# Mutating a nanobody against a Caudoviricetes DNA binding protein

Target sequence: MSTLLDTEPVVLEELDFTPTCDWAGCPKDATWQVFLTCGCAGVICDEHQQKQAQYSETPQGGTCNHCGTPFVHVARFERL

Starting nanobody (VHH): QVQLVESGGGLVQAGASLRLSCAASGSISDDGGSRFGWYRQAPGKQRELVAAIDSSGGSINYADSVKGRFTISRDRAKNMVYLQMNSLKPEDTAVYYCNFNQSVLFISFESWGQGTQVTVSS

Predicted starting complex, target first:
């Protein structure tokens, strides 16, 4: 039986320790999680955390690339 | 933020050529998702895509109505985008707008210029 309960013993140990930065073309390890005001999230490296913060300075915000919600800003960054 | 300023519009006779320029300033990222475009809006019509050029892959698209007559190009060193318009027709009469779209992983940002009028008399 393949359920979420069948994976719990394995889930107690994280299997992916170094996710890659989600920024297009970036080979670096992710060190931050990004949360958007629309509820979407992603992971980025230190360099791109700085860049994403700069893009969020647009007064109107932008359109979320995942869900299409307009007027979205970064809600917060959390260290991984 | 990216600011865009168009120039090069004017009044010309059918069959003439014009070159539109778009000066871009501000923070432009070339590491994915960047796209410059020319759009136009004639009186009583919806704004339509004329030509677009991707900065990362060199992909170029044209509206069917301008293929073979218009050429979009970019000078990355000068942050300029051009639209060469040959064999102009009265139907090309419109306000032409430069557009920049930067689609990054999470959020897309879009900028428009103020527009430049092109009028083609018969």
């Amino acid at each position: 039986m393949s359920t979420l309960l069948d994976t719990e013993p394995v889930v107690l140990e994280e299997l992916d320790f170094t996710p890659t930065c989600d920024w297009a073309g970036c080979p670096k390890d992710a060190t931050w999680q990004v949360f958007l005001t629309c509820g979407c999230a992603g992971v980025i490296c230190d360099e791109h955390q700085q860049k994403q913060a700069q893009y969020s300075e647009t007064p109107q915000g932008g359109t979320c690339n995942h869900c299409g919600t307009p007027f979205v800003h970064v809600a917060r960054f959390e260290r991984l | 933020q990216v600011q865009l300023v168009e120039s090069g519009g004017g009044l010309v006779q059918a069959g003439a050529s014009l070159r539109l320029s778009c000066a871009a300033s501000g923070s432009i990222s070339d590491d994915g998702g960047s796209r410059f475009g020319w759009y136009r809006q004639a009186p009583g019509k919806q704004r339509e895509l004329v030509a677009a050029i991707d900065s990362s892959g060199g992909s170029i698209n044209y509206a069917d109505s301008v293929k073979g007559r218009f050429t979009i190009s970019r000078d990355r060193a000068k942050n300029m985008v051009y639209l060469q318009m040959n064999s102009l027709k009265p139907e090309d009469t419109a306000v032409y707008y430069c557009n920049f779209n930067q689609s990054v992983l999470f959020i897309s940002f879009e900028s428009w210029g103020q527009g430049t009028q092109v009028t083609v008399s018969s």

The target is a DNA binding protein from Caudoviricetes, possibly a single domain of it. The site includes helical residues K51 and Y55, strand residues L36 and G42, and loop residues such as W23, T63 and N65. The nanobody binder approaches mainly through CDR3, with a contribution from CDR1. Numbering is sequential along each chain, without an antibody scheme.

All structures and binding effects here come from computation, and none is measured. Each design is compared with the working design, the best one so far.

## F106S

F106S is predicted to be deleterious. Binder F106, in CDR3, packs against target D22, L36 and G42, and its backbone hydrogen bonds to that of target N65. With serine, no reliable pose emerges. A small polar group probably cannot replace the ring on this largely nonpolar patch.

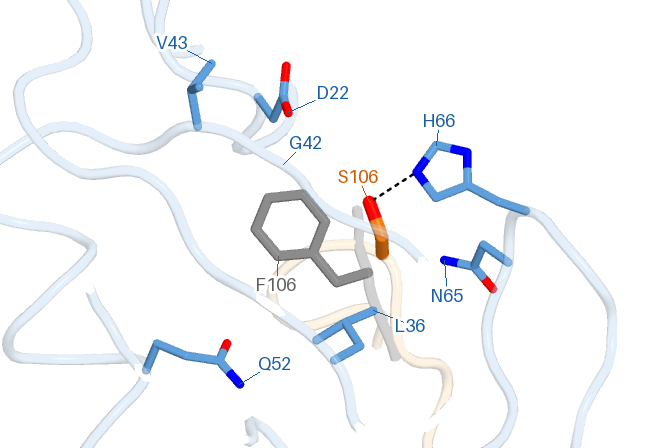
F106S near target D22, L36, G42 and N65, with the old side chain gray, the new one orange and target residues blue. Only one of the repeated predictions is pictured each time, with dashes for its possible hydrogen bonds; the discussion ignores those that don't recur across predictions.

## S29L

In CDR1, S29L is predicted to be neutral. The serine only grazes target Y55, whereas leucine packs against both W23 and Y55 of the target. Binder Q102 meanwhile loses its hydrogen bond and packing with Y55, which may cancel the gain. Serine stays.

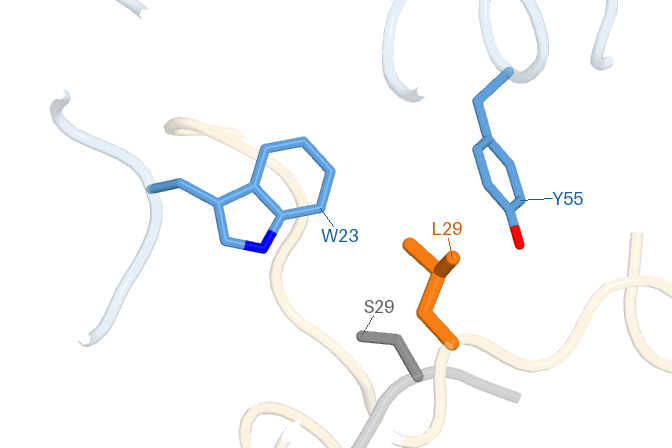
S29L beside target W23 and Y55.

## F106P

The F106P design scores below the working design and has no dependable pose. Proline removes the aromatic ring, restricts the backbone and lacks an amide hydrogen, so it could disrupt both the packing and the pairing with target N65.

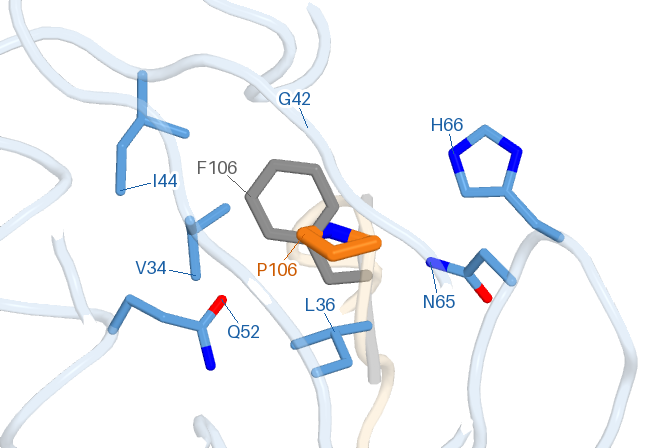
F106P among target L36, G42 and N65.

## S108N

S108N is predicted to destabilize the complex. Binder S108, in CDR3, pairs its backbone with target T63 and hydrogen bonds to target N65. Asparagine is also polar, yet the model cannot place this binder with confidence. The position may need serine's short reach.

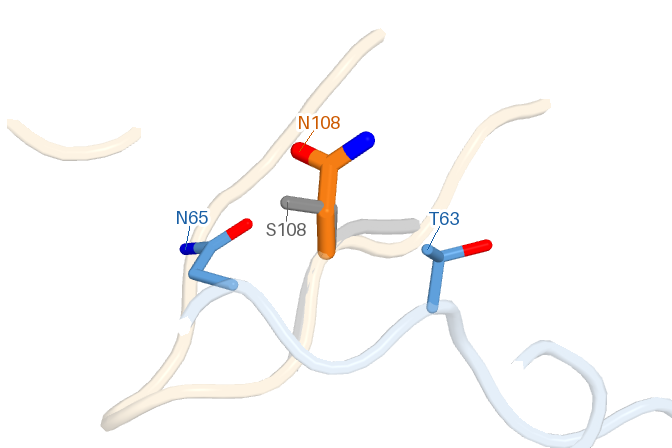
S108N next to target T63 and N65.

## D31R and V104L

Together, D31R and V104L are computed to be unfavorable. In CDR1, D31 forms a salt bridge with target K51 and packs and hydrogen bonds with target W23. In CDR3, V104 rests against target W23 and Y55. The mutant's pose is uncertain. Arginine could repel the lysine and leucine could crowd the rings, but the effects cannot be separated.

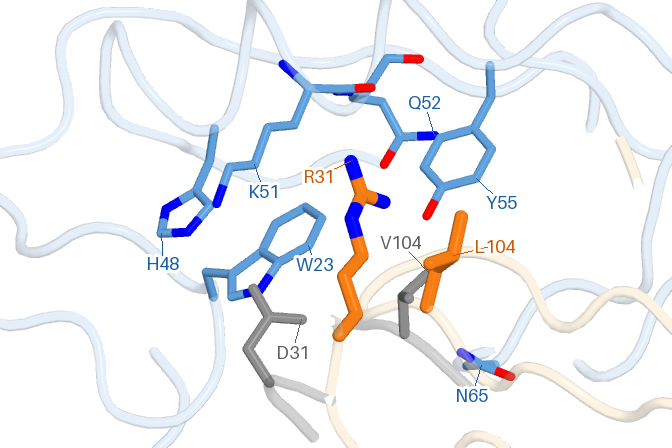
D31R and V104L near target W23, K51 and Y55.

## L105F

L105F leaves predicted binding about the same. This CDR3 leucine packs against target W23, and phenylalanine extends the contact to target D22, V34, I44 and Q52. Touching more of the target does not necessarily help, and the mutation is not kept.

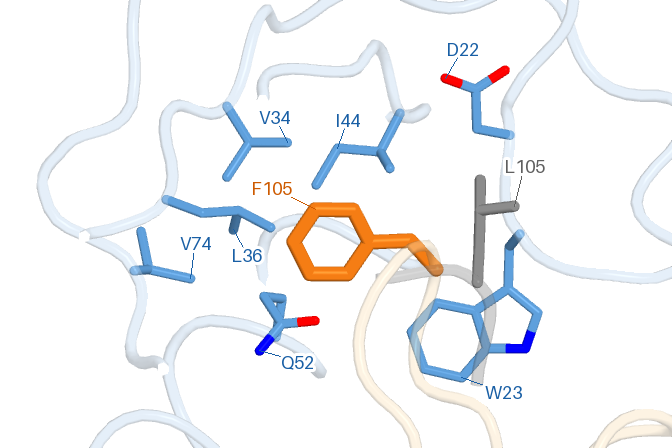
L105F with target D22, W23, V34, I44 and Q52.

## I107L

I107L is predicted to be beneficial and enters the working design. The CDR3 isoleucine packs against target L36, G62, V72 and H73, while leucine retains only G62 and V72. Elsewhere, the backbones of binder V104 and F106 gain hydrogen bonds to target Q52, binder Q1 meets target T58, and binder Q102 loses its grip on target Y55. Moving the side-chain branch away from the backbone may let the loop settle more favorably.

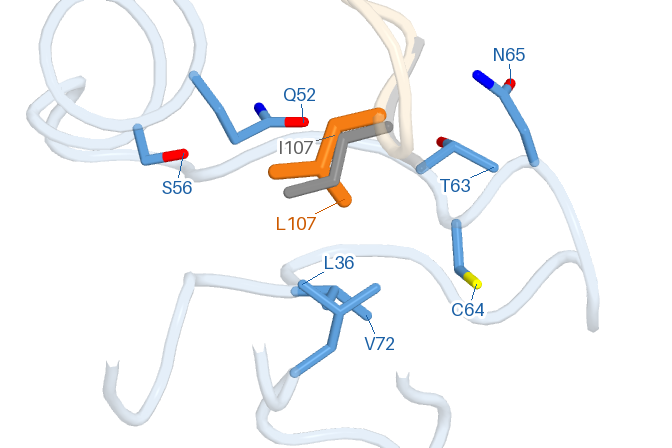
I107L near target L36, Q52 and V72.

## I28F and S29T

With I28F and S29T, both in CDR1, the design is predicted to bind worse. Position 28 only brushes target Y55, before and after. Binder S29 packs on that tyrosine in the working design, but threonine hardly reaches it, and binder D31 loses its packing on target W23. The pair seems to loosen CDR1's fit.

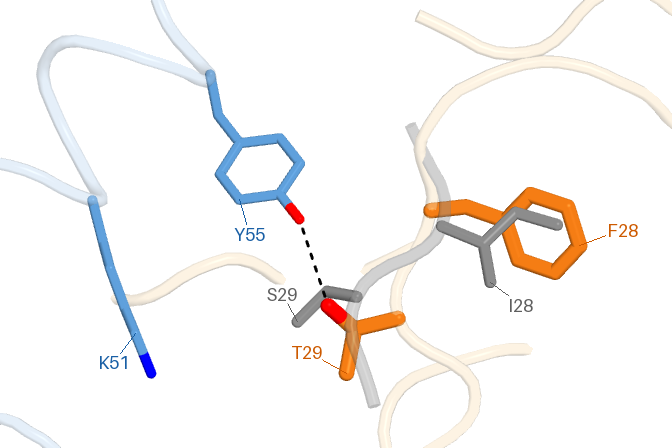
I28F and S29T near target K51 and Y55.

## D31Y

D31Y is computed to make little difference. Aspartate packs on target W23 and forms the salt bridge with target K51. Tyrosine gives up the charge pairing but packs against target W23, H48 and K51, plausibly an even trade. The working design keeps aspartate.

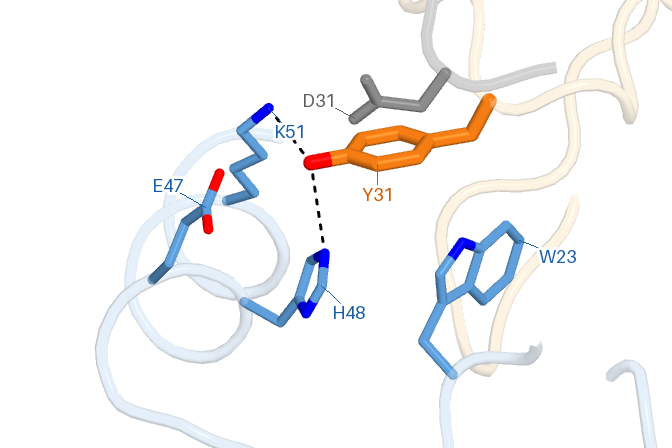
D31Y beside target W23, H48 and K51.

## Q102P

Q102P scores far below the working design. This CDR3 glutamine now makes only a glancing contact with target Y55, yet proline leaves no credible pose. Lost contacts hardly explain so large an effect, and proline more likely distorts the loop's backbone.

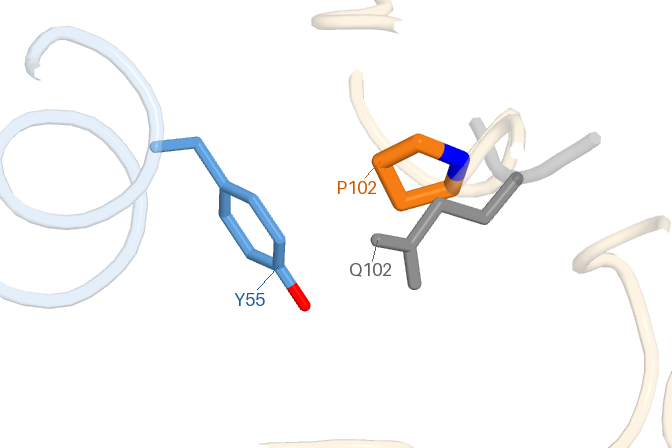
Q102P near target Y55.

## I28Y and S108F

The combination of I28Y and S108F is predicted to be deleterious, and its pose is unresolved. Binder I28 has little target contact to lose, while S108 hydrogen bonds with target T63 and N65. A bulky ring at 108 is the likelier problem, given the asparagine result, though I28Y may contribute.

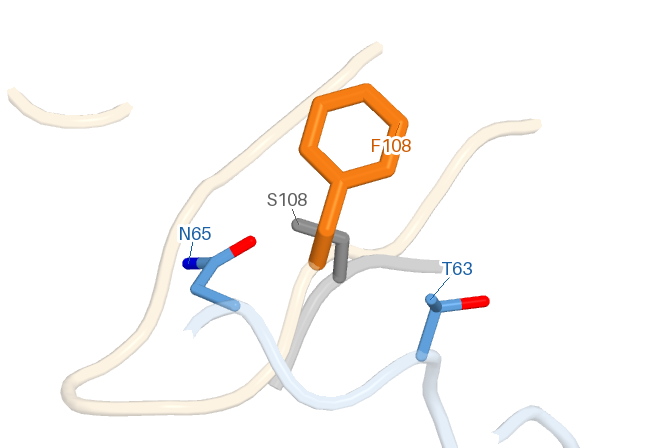
S108F beside target T63 and N65.

## G32P and L105G

G32P with L105G is predicted to bind far better, and both are carried forward. Position 32, in CDR1, makes no lasting target contact as either residue. In the working design, L105 packs on target W23, I44 and Q52. Glycine sheds that packing but keeps the backbone hydrogen bond to target N65, and binder L107 gains its own backbone bond to N65. Binder Q1 leaves target T58, and binder D31 stops packing on target W23.

Proline may stiffen CDR1, and glycine may let CDR3 turn more easily. Neither is tested alone, so the credit belongs to the pair.

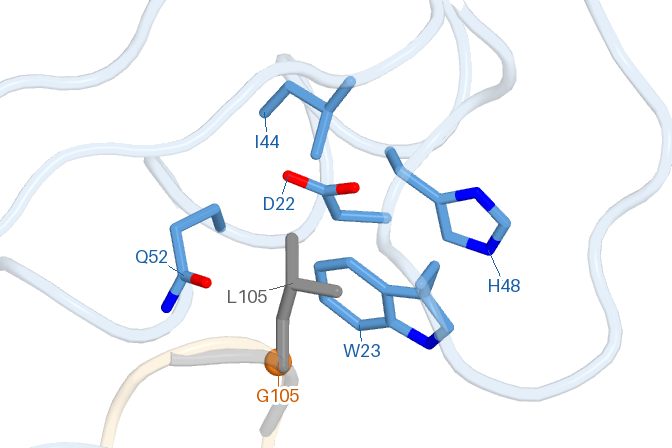
L105G near target W23, I44 and Q52.

## S55A and L107I

The predicted effect of S55A with L107I is neutral, so neither is adopted. Binder position 55, in CDR2, has no stable target contact either way. Isoleucine at 107 trades the backbone bond to target N65 and packing on V72 for packing on target L36, G62 and H73. Binder Q1 regains target T58, and binder S29 hydrogen bonds to target K51. Leucine's earlier advantage may depend on the surrounding sequence.

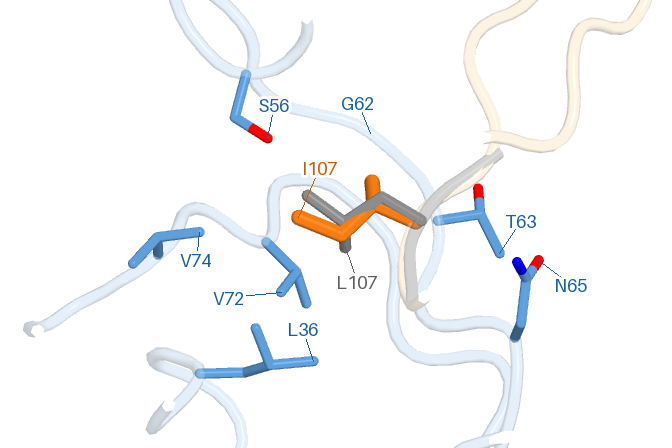
L107I among target L36, G62, N65 and V72.

## F106A and S108K

F106A and S108K together are computed to be strongly unfavorable. Binder F106 now packs against target D22, V34, L36, G42, I44 and Q52, of which alanine keeps only L36. Lysine at 108 replaces a hydrogen bond to target N65 with packing. Binder D31 gains a hydrogen bond to target W23, and binder V104 loses target K51. The backbone bonds at both mutated positions survive, suggesting that they cannot compensate for the side-chain losses.

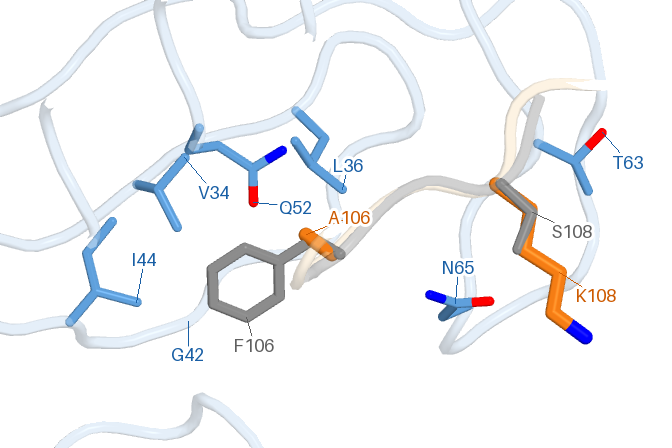
F106A and S108K with target V34, L36, I44, T63 and N65.

## D31Y and F106V

Pairing D31Y with F106V is predicted to destabilize the complex severely. Y31 packs on target W23 in place of the K51 salt bridge. V106 keeps its backbone bonds but no longer reaches target D22, G42 or I44. Binder V104 loses target K51, while binder S27, P32 and L107 gain contacts. Since D31Y alone is neutral in an earlier background, the missing ring at 106 is the probable cause.

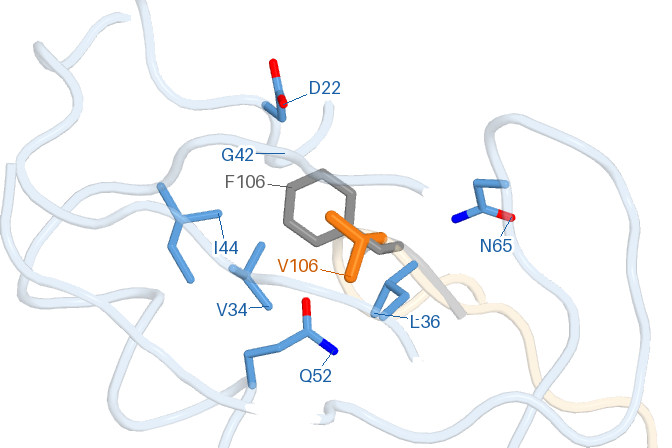
F106V among target D22, V34, L36, G42, I44 and Q52.

## V104W

V104W is predicted to bind far worse. Like valine, tryptophan packs on target W23, K51 and Y55 and keeps the backbone bond to target Q52. Binder F106, however, loses its packing on Q52. That small change explains little, though the large indole may crowd the loop.

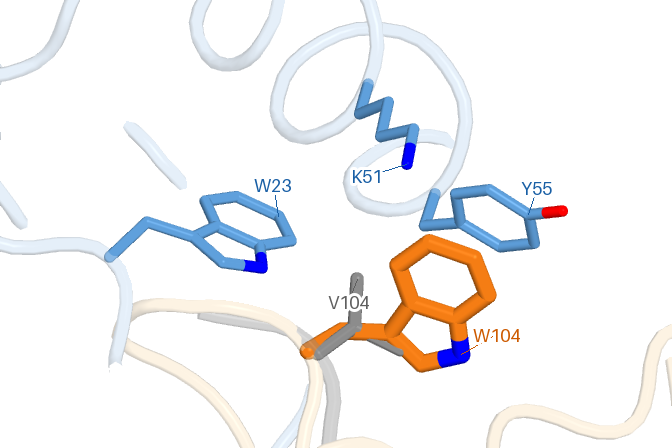
V104W against target W23, K51 and Y55.

## The final design

The best design carries G32P, L105G and I107L. It scores far above the starting nanobody, and its predicted interface is moderately confident.

Final sequence: QVQLVESGGGLVQAGASLRLSCAASGSISDDPGSRFGWYRQAPGKQRELVAAIDSSGGSINYADSVKGRFTISRDRAKNMVYLQMNSLKPEDTAVYYCNFNQSVGFLSFESWGQGTQVTVSS

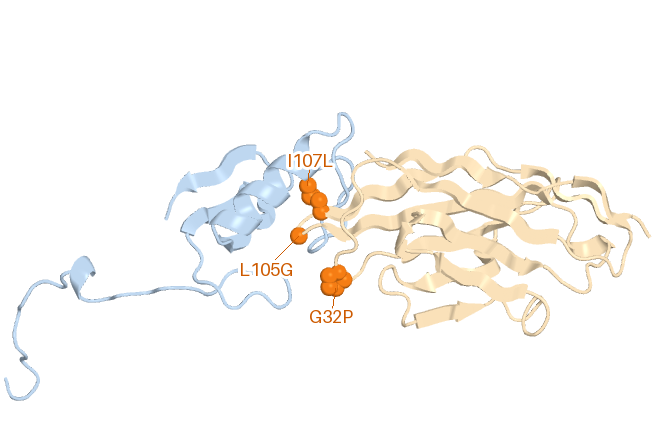
The whole final complex, with the target pale blue, the binder pale orange and side chains that differ from the start as orange spheres.

## What this target wants

The predictions favor an interface carried by CDR3. Binder position 106 needs a large nonpolar side chain, here phenylalanine, over target V34, L36, G42 and I44. Compact valine suits 104, against target W23, K51 and Y55, and serine suits 108, beside target T63 and N65. Leucine or isoleucine can serve at 107. Binder F109, never varied, covers target Y55, T58, G61 and G62.

Loop shape appears important too. CDR3's backbone hydrogen bonds to target Q52, T63 and N65, and glycine at 105 is favored together with proline at 32. In CDR1, either aspartate or tyrosine at 31 can meet target K51.

The predictions argue against shrinking 106, enlarging 104 or 108, and placing proline at 102 or 106. Extra packing at 29 or 105 brings no computed benefit.